# Mutating a minibinder against nicotinate phosphoribosyltransferase

The target, a bacterial nicotinate phosphoribosyltransferase or possibly one domain of it: MNEWWGKHGMGTMPHALIQMFNGDIVAATQAYHETFPNDDLIALIDYNNDAITDSLKVAREFGEKLKGVRVDTSRTLIDQYFLRNQHLLGTFDPRGVNAELIFALRKALDGEGFDHVKIVVSGGFSEKRIVEFEKQNVPVDMYGVGGSLLKLKIGFTGDNVMLNGKHQAKSGRKYRPNPRLEKVEF

The starting minibinder, 69 residues long: MIIINKEKKELILFMQDENNSVEVRVTLNSDGTPEMLLDVQSKTPSREEIIKSVKEQVKIFVPVLKALQ

Backbone model:
């Protein structure tokens, strides 16, 4: 359960859930939503290596319930979009999560009236790569940066502070300030 | 877990285990300096140790926050 993000974080929908549904992204997303009906619904859409097709499938099925899609394409894979549109190749690296894929995804979603669907990306994003994406105006709404970076920087006691997928009690936490947050001088 | 929220121009760092939690939110002030809000509930590591580590992590991501402006 993705309790460390409350109702506003990235989805915790794992590839294993989609595998349990034999790659049926709609069925997997439905099962996730039924289990966590009060969580923002963000579908993981890279399992079948056809992020645009699967994003449109879930957007059509869930409509306004779908808050976003997460693209986590492996750096060793070329999305099916580029294999179907080979005239686009030759000027960029088509592997993994790349700017051209995200531009195409945003265009596809907007073209069917799914402007409300946010695009979340993860998988190998460093601070440098995020800056490069922003300079290109890539239409990403949120970046997820892997816990391994955080683990390396914060584990002072020999025990890294990690989220184990442990669910929290339903607290009604929303995307708003924690009252215990206090300003700390930088 | 680190999340960069482009719309809010905000970095969120959240970590939790059985007995401990850290939540950090970082934005940039209009003069480009970072504003950091922190909630730490931990005995070990100490709050001071966590703040030190969080500041180092945030320094790595300040260029990202600047790029969002």
């Amino acid at each position: 359960m993705n309790e460390w993000w409350g109702k506003h974080g990235m989805g915790t929908m794992p590839h294993a859930l989609i595998q349990m549904f034999n790659g049926d992204i709609v069925a997997a997303t439905q099962a996730y939503h039924e289990t966590f009906p009060n969580d923002d619904l963000i579908a993981l859409i890279d399992y079948n290596n056809d992020a645009i097709t699967d994003s449109l499938k879930v957007a059509r099925e869930f409509g306004e319930k779908l808050k976003g899609v997460r693209v986590d394409t492996s750096r060793t894979l070329i999305d099916q979009y580029f294999l179907r549109n080979q005239h686009l190749l030759g000027t960029f690296d088509p592997r993994g999560v790349n700017a051209e894929l995200i531009f195409a995804l945003r265009k596809a979603l907007d073209g069917e009236g799914f402007d409300h669907v946010k695009i979340v990306v993860s998988g190998g994003f460093s601070e440098k790569r995020i800056v490069e994406f922003e300079k290109q105006n890539v239409p990403v709404d949120m970046y997820g940066v892997g816990g391994s970076l955080l683990k390396l920087k914060i584990g002072f006691t020999g025990d890294n502070v990690m989220l184990n997928g442990k669910h929290q009690a339903k607290s009604g936490r929303k995307y708003r300030p924690n009252p215990r947050l206090e300003k700390v001088e930088f | 877990m680190i999340i960069i929220n482009k719309e809010k121009k905000e970095l969120i760092l959240f970590m939790q285990d059985e007995n401990n939690s850290v939540e950090v939110r970082v934005t940039l002030n209009s003069d480009g300096t970072p504003e950091m809000l922190l909630d730490v509930q931990s005995k070990t590591p100490s709050r001071e140790e966590i703040i030190k580590s969080v500041k180092e992590q945030v320094k790595i991501f300040v260029p990202v926050l600047k790029a969002l402006q």

The site offers two stretches of backbone for pairing. The binder's first strand hydrogen-bonds to target Y143 and V145, and its fourth strand to E182 and V184 in the target's C-terminal tail. The binder's helix reaches from target F186, at the tip of that tail, to a target helix bearing E127, I130, V131 and E134.

Every structure and outcome here is a prediction, with no binding measurements behind it. Each variant is compared with the parent sequence, the best design up to that point.

## 1. K6R

Problem: Binder K6, in the loop after the first strand, forms a salt bridge with target E134 and hydrogen-bonds to the backbone of target V138 and D141. What does arginine do here?

Solution: Predicted binding is about the same, so K6 stays. R6 keeps the salt bridge and bonds to the backbone of target V140 in a shifted pose. Either positive side chain seems to serve.

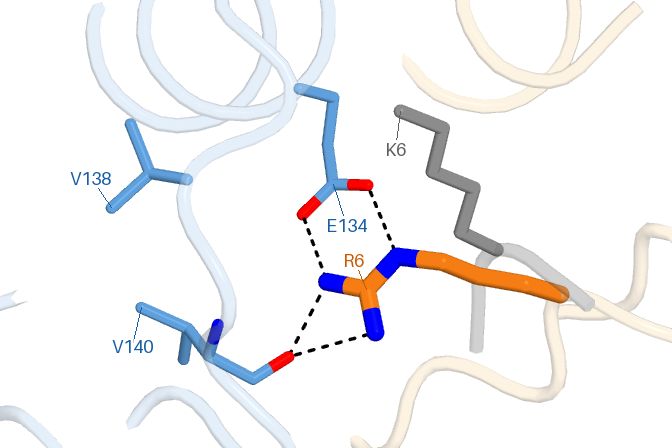
K6R near target E134, V138 and V140, with the old binder laid onto the new pose, the old side chain gray, the new one orange and target residues blue. The close-ups each come from a single predicted structure, whose polar contacts are dashed; some don't hold up in repeat predictions, and the text doesn't count them.

## 2. M36E

Problem: On the fourth strand, binder M36 pairs with target V184 and rests against it and F186. How does glutamate compare?

Solution: The variant comes out level and is not kept. E36 loses the packing against target V184 but retains the backbone bond and the F186 contact, which may be enough.

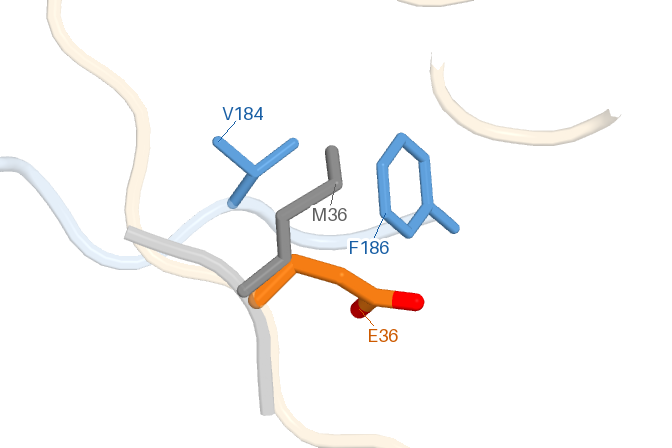
M36E beside target V184 and F186.

## 3. I60K

Problem: I60, on the binder's helix, lies against target E127. What happens with lysine?

Solution: The prediction hardly moves, and the parent sequence stands. K60 settles near target K151, where repulsion between like charges could offset any benefit.

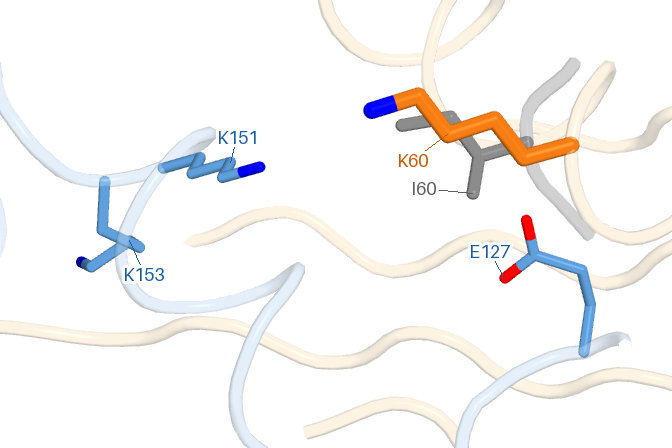
I60K with target E127, K151 and K153.

## 4. N5L

Problem: Binder N5, on the first strand, contacts target M142. What follows from replacing it with leucine?

Solution: Predicted binding is far stronger, and N5L enters the parent sequence. L5 contacts the same target methionine, so the likely gain is chemical fit: a hydrocarbon side chain suits this nonpolar neighbor better than a polar amide does.

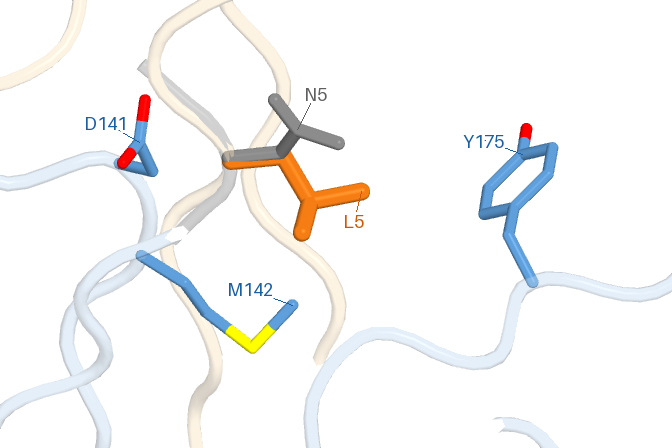
N5L with target D141, M142 and Y175.

## 5. K59Q

Problem: K59, on the binder's helix, leans on target F186. Does uncharged glutamine make a difference?

Solution: By the score it is roughly a tie, so K59 remains. The pose shifts, but Q59 still meets target F186, suggesting that this contact needs no charge.

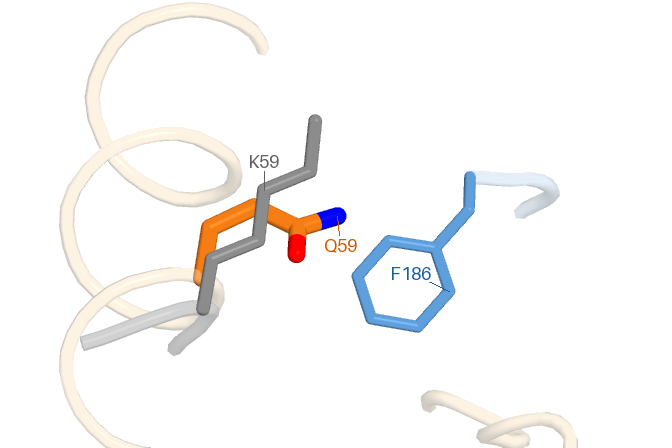
K59Q beside target F186.

## 6. A67V

Problem: Near the end of the binder's helix, A67 touches target V131. How does the larger valine fare?

Solution: Predicted binding is essentially unchanged, and the mutation is dropped. V67 touches the same residue in a shifted pose, and its extra bulk finds no new partner.

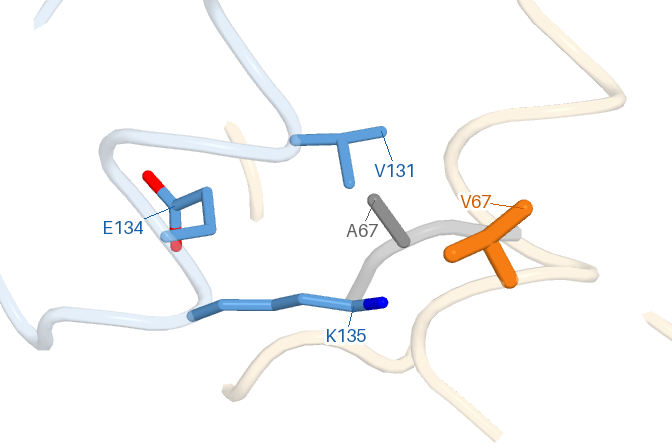
A67V with target V131, E134 and K135.

## 7. D17H

Problem: Binder D17, on the second strand, only grazes target F156. What does histidine change?

Solution: The variant finishes about even in the prediction and is set aside. The pose moves and H17 lies against target F156 and T157, so added contact need not bring an advantage.

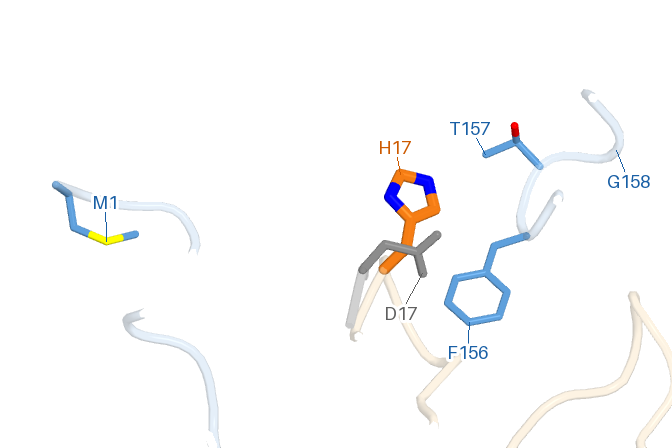
D17H with target M1, F156, T157 and G158.

## 8. L37E

Problem: Binder L37, on the fourth strand, sits against target L181, E182 and K183. What is the effect of glutamate?

Solution: The variant is far inferior by the score, and L37 stays. E37 keeps the same neighbors, and binder E35 even gains a salt bridge with target K183. The cost probably comes from placing a negative charge beside the target's nonpolar L181 and acidic E182.

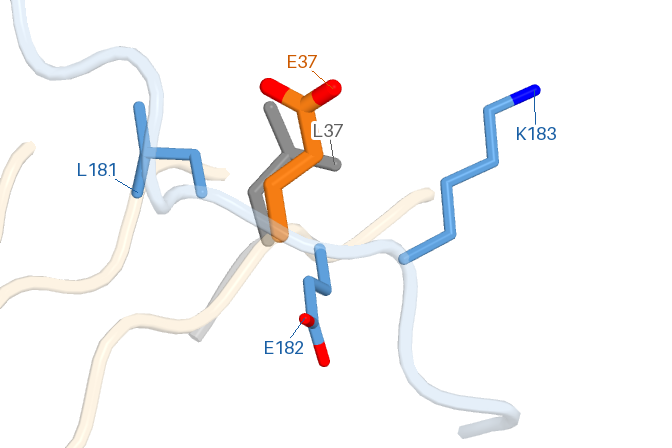
L37E with target L181, E182 and K183.

## 9. E7Y

Problem: In the parent sequence, loop residue E7 makes only glancing contact with target D141. How does tyrosine do?

Solution: It comes out far behind in the prediction and is discarded. The binder can no longer be placed reliably. E7 forms a salt bridge with target K118 in the starting design, so its charge may matter, but the cause is uncertain.

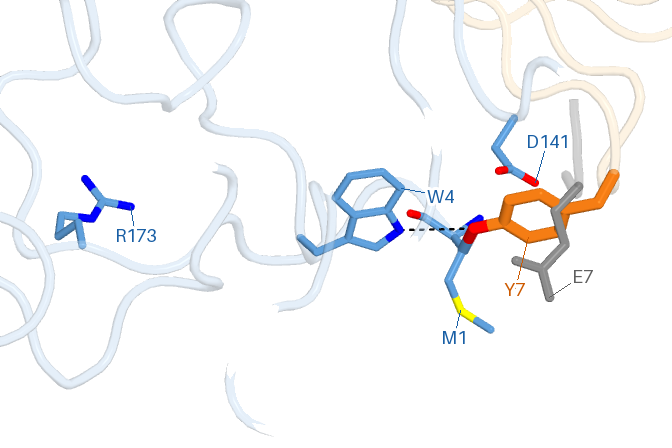
E7Y with target M1, W4, D141 and R173.

## 10. E10K

Problem: Binder E10, on the second strand, has no consistent partner on the target. What does reversing its charge with lysine do?

Solution: Predicted binding is far weaker, so E10 is retained. No dependable pose emerges, and the contacts do not explain why. An effect on the binder's fold or overall charge is possible.

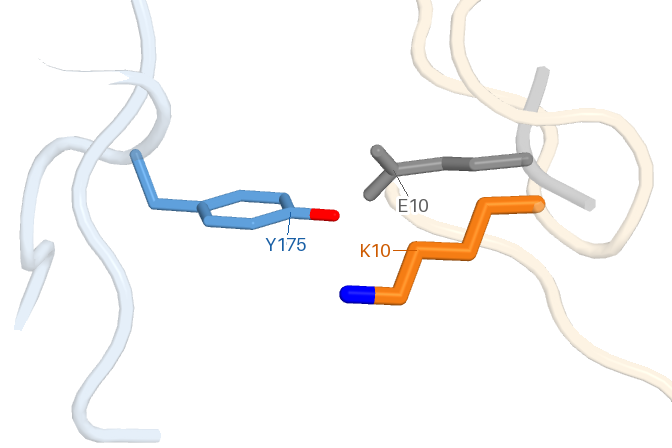
E10K with target Y175.

## 11. I60K

Problem: Binder I60 still lies against target E127, but the parent sequence now carries N5L. How does lysine fare in this setting?

Solution: The variant comes out ahead in the prediction, and I60K joins N5L in the parent sequence. In a shifted pose, K60 just brushes target E127, with no salt bridge. Its earlier close approach to target K151 is not seen, which may explain why the same mutation now helps.

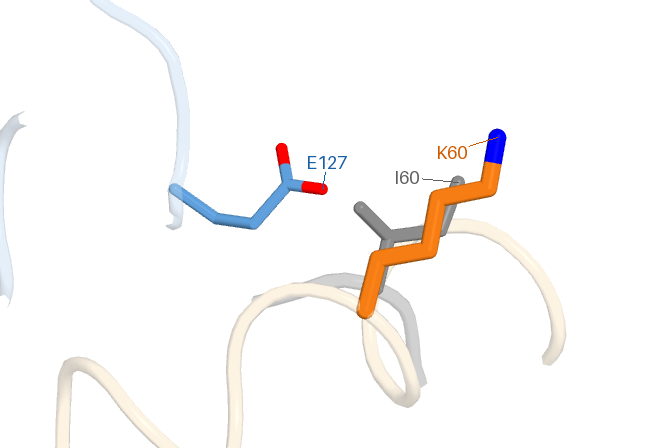
I60K beside target E127.

## 12. F14V

Problem: Binder F14, on the second strand, nestles against target L152, V161 and L163. What happens with the smaller valine?

Solution: Predicted binding is weaker, and F14 stays. V14 makes no lasting target contact, and the first strand's backbone pairing rearranges as the pose shifts. Valine is probably too short to reach this hydrophobic patch.

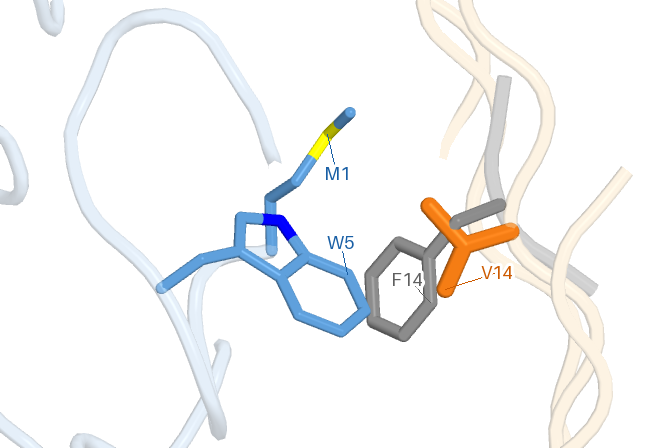
F14V with target M1 and W5, the old binder laid onto the new pose.

## 13. D39Y

Problem: Binder D39, on the fourth strand, hydrogen-bonds to target N178, forms a salt bridge with target R180 and touches L181 next to it. How does tyrosine compare?

Solution: By the score it is far inferior, and it is not adopted. In an altered pose, Y39 still touches target R180 and L181 but makes neither polar interaction. Packing alone apparently cannot replace the carboxylate.

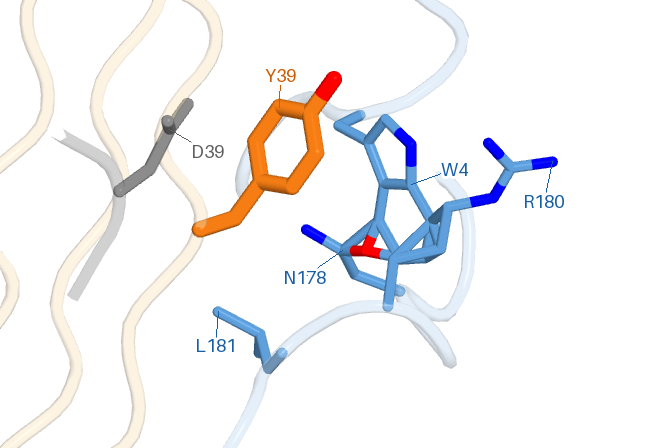
D39Y with target W4, N178, R180 and L181.

## 14. L5G

Problem: Binder L5 rests on target M142. What results from glycine, which has no side chain?

Solution: The variant falls far behind in the prediction, so L5 remains. No trustworthy pose is found. Glycine removes the nonpolar side chain and may also loosen the strand that pairs with the target.

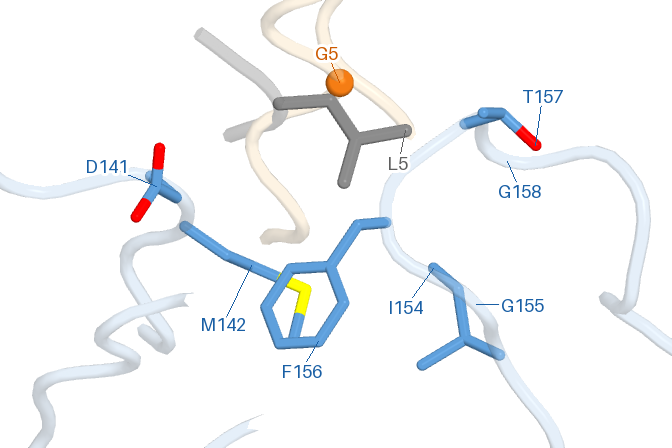
L5G laid onto the earlier design's pose, with target D141, M142 and I154 through G158.

## 15. P63I

Problem: P63, within the binder's helix, lies at the edge of contact with target V131. What does isoleucine do there?

Solution: Predicted binding is much weaker, and proline stays. I63 finds no stable partner, the pose shifts, and the first strand's backbone bonds rearrange. Proline may shape the helix in a way that suits the site, though the local contacts do not settle this.

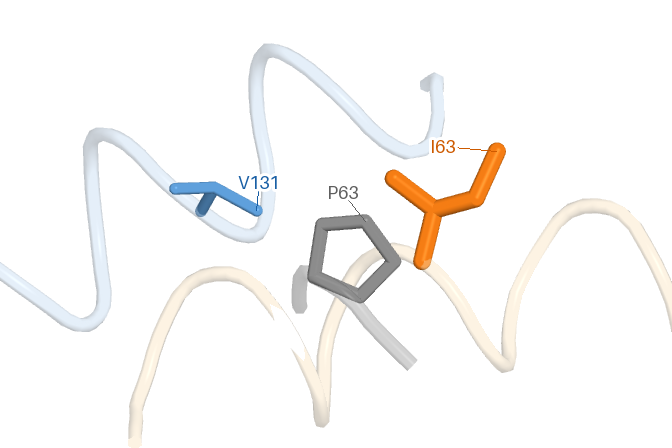
P63I with target V131.

## 16. L68E

Problem: At the end of the binder's helix, L68 lies against target E134. How does glutamate fare?

Solution: It ends up far behind in the prediction and is rejected. The binder's placement becomes uncertain. A plausible cause is that a nonpolar contact gives way to repulsion between two glutamates.

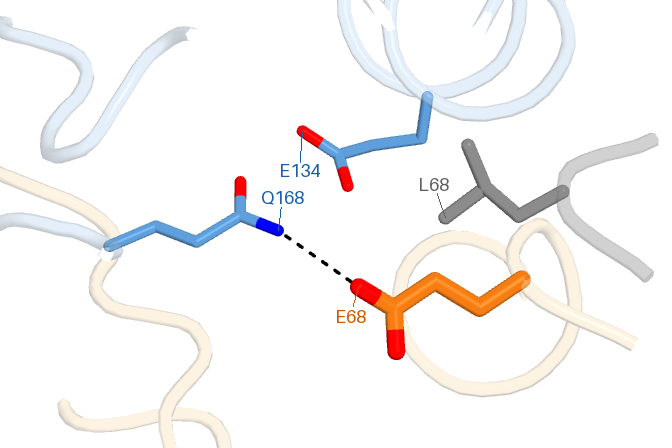
L68E with target E134 and Q168.

## 17. L5I

Problem: Binder L5 contacts target M142. Does its isomer, isoleucine, behave differently?

Solution: The two are about equal by the score, and leucine is kept. I5 holds the contact with target M142 despite a shift in pose. Alongside asparagine and glycine, this suggests that a sizable hydrophobic side chain matters more than its branching.

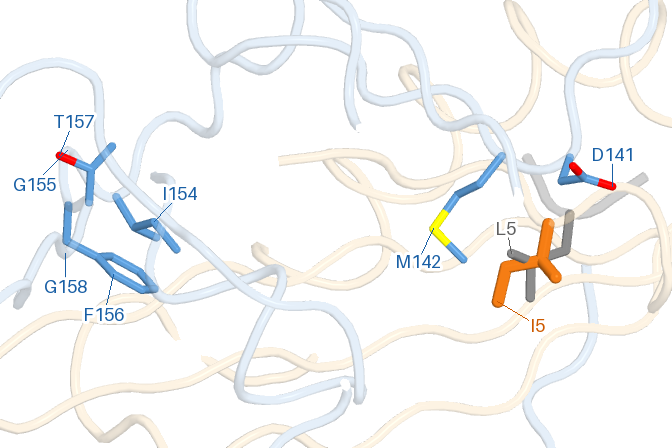
L5I with target D141, M142 and I154 through G158.

## 18. K55V

Problem: K55, on the binder's helix, hydrogen-bonds to the backbone of target E185 and lies along target F186. What is the effect of valine?

Solution: Predicted binding is far weaker, so K55 stays. V55 still touches target F186 but cannot make the hydrogen bond, and the shifted pose loses first-strand bonds to target Y143 and V145. The missing bonds and valine's poor fit in helices may both contribute.

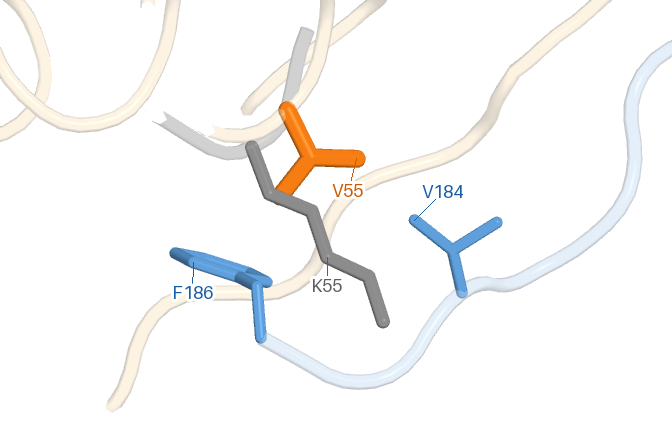
K55V with target V184 and F186, the old binder laid onto the new pose.

## What the predictions favor

The best design carries N5L and I60K, and its predicted binding is far stronger than that of the start, with a confidently modelled interface.

Its sequence: MIIILKEKKELILFMQDENNSVEVRVTLNSDGTPEMLLDVQSKTPSREEIIKSVKEQVKKFVPVLKALQ

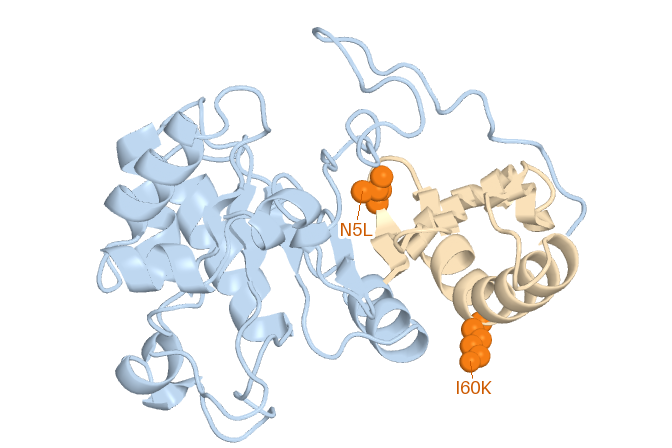
The final complex, with the target pale blue, the binder pale orange and the side chains of N5L and I60K as orange spheres.

The predictions favor a binder whose first strand pairs with target Y143 and V145 and whose fourth pairs with target E182 and V184. The clearest gain comes from a sizable hydrophobic residue, leucine or isoleucine, at binder position 5 against target M142. Nonpolar side chains are also preferred at binder positions 37 and 68, and a large one at 14, where phenylalanine reaches target L152, V161 and L163.

Among polar contacts, the predictions favor binder D39 against target N178 and R180, binder K55 against the backbone of target E185, and lysine or arginine at binder position 6 against target E134. Lysine at binder position 60 helps only once L5 is present.

The changes to avoid in the binder are acids at 37 or 68, smaller side chains at 5, 14 or 55, and loss of the carboxylate at 39. Binder E7, E10 and P63 also call for caution: each has little or no target contact when mutated, yet the one replacement tried for each leaves predicted binding far weaker.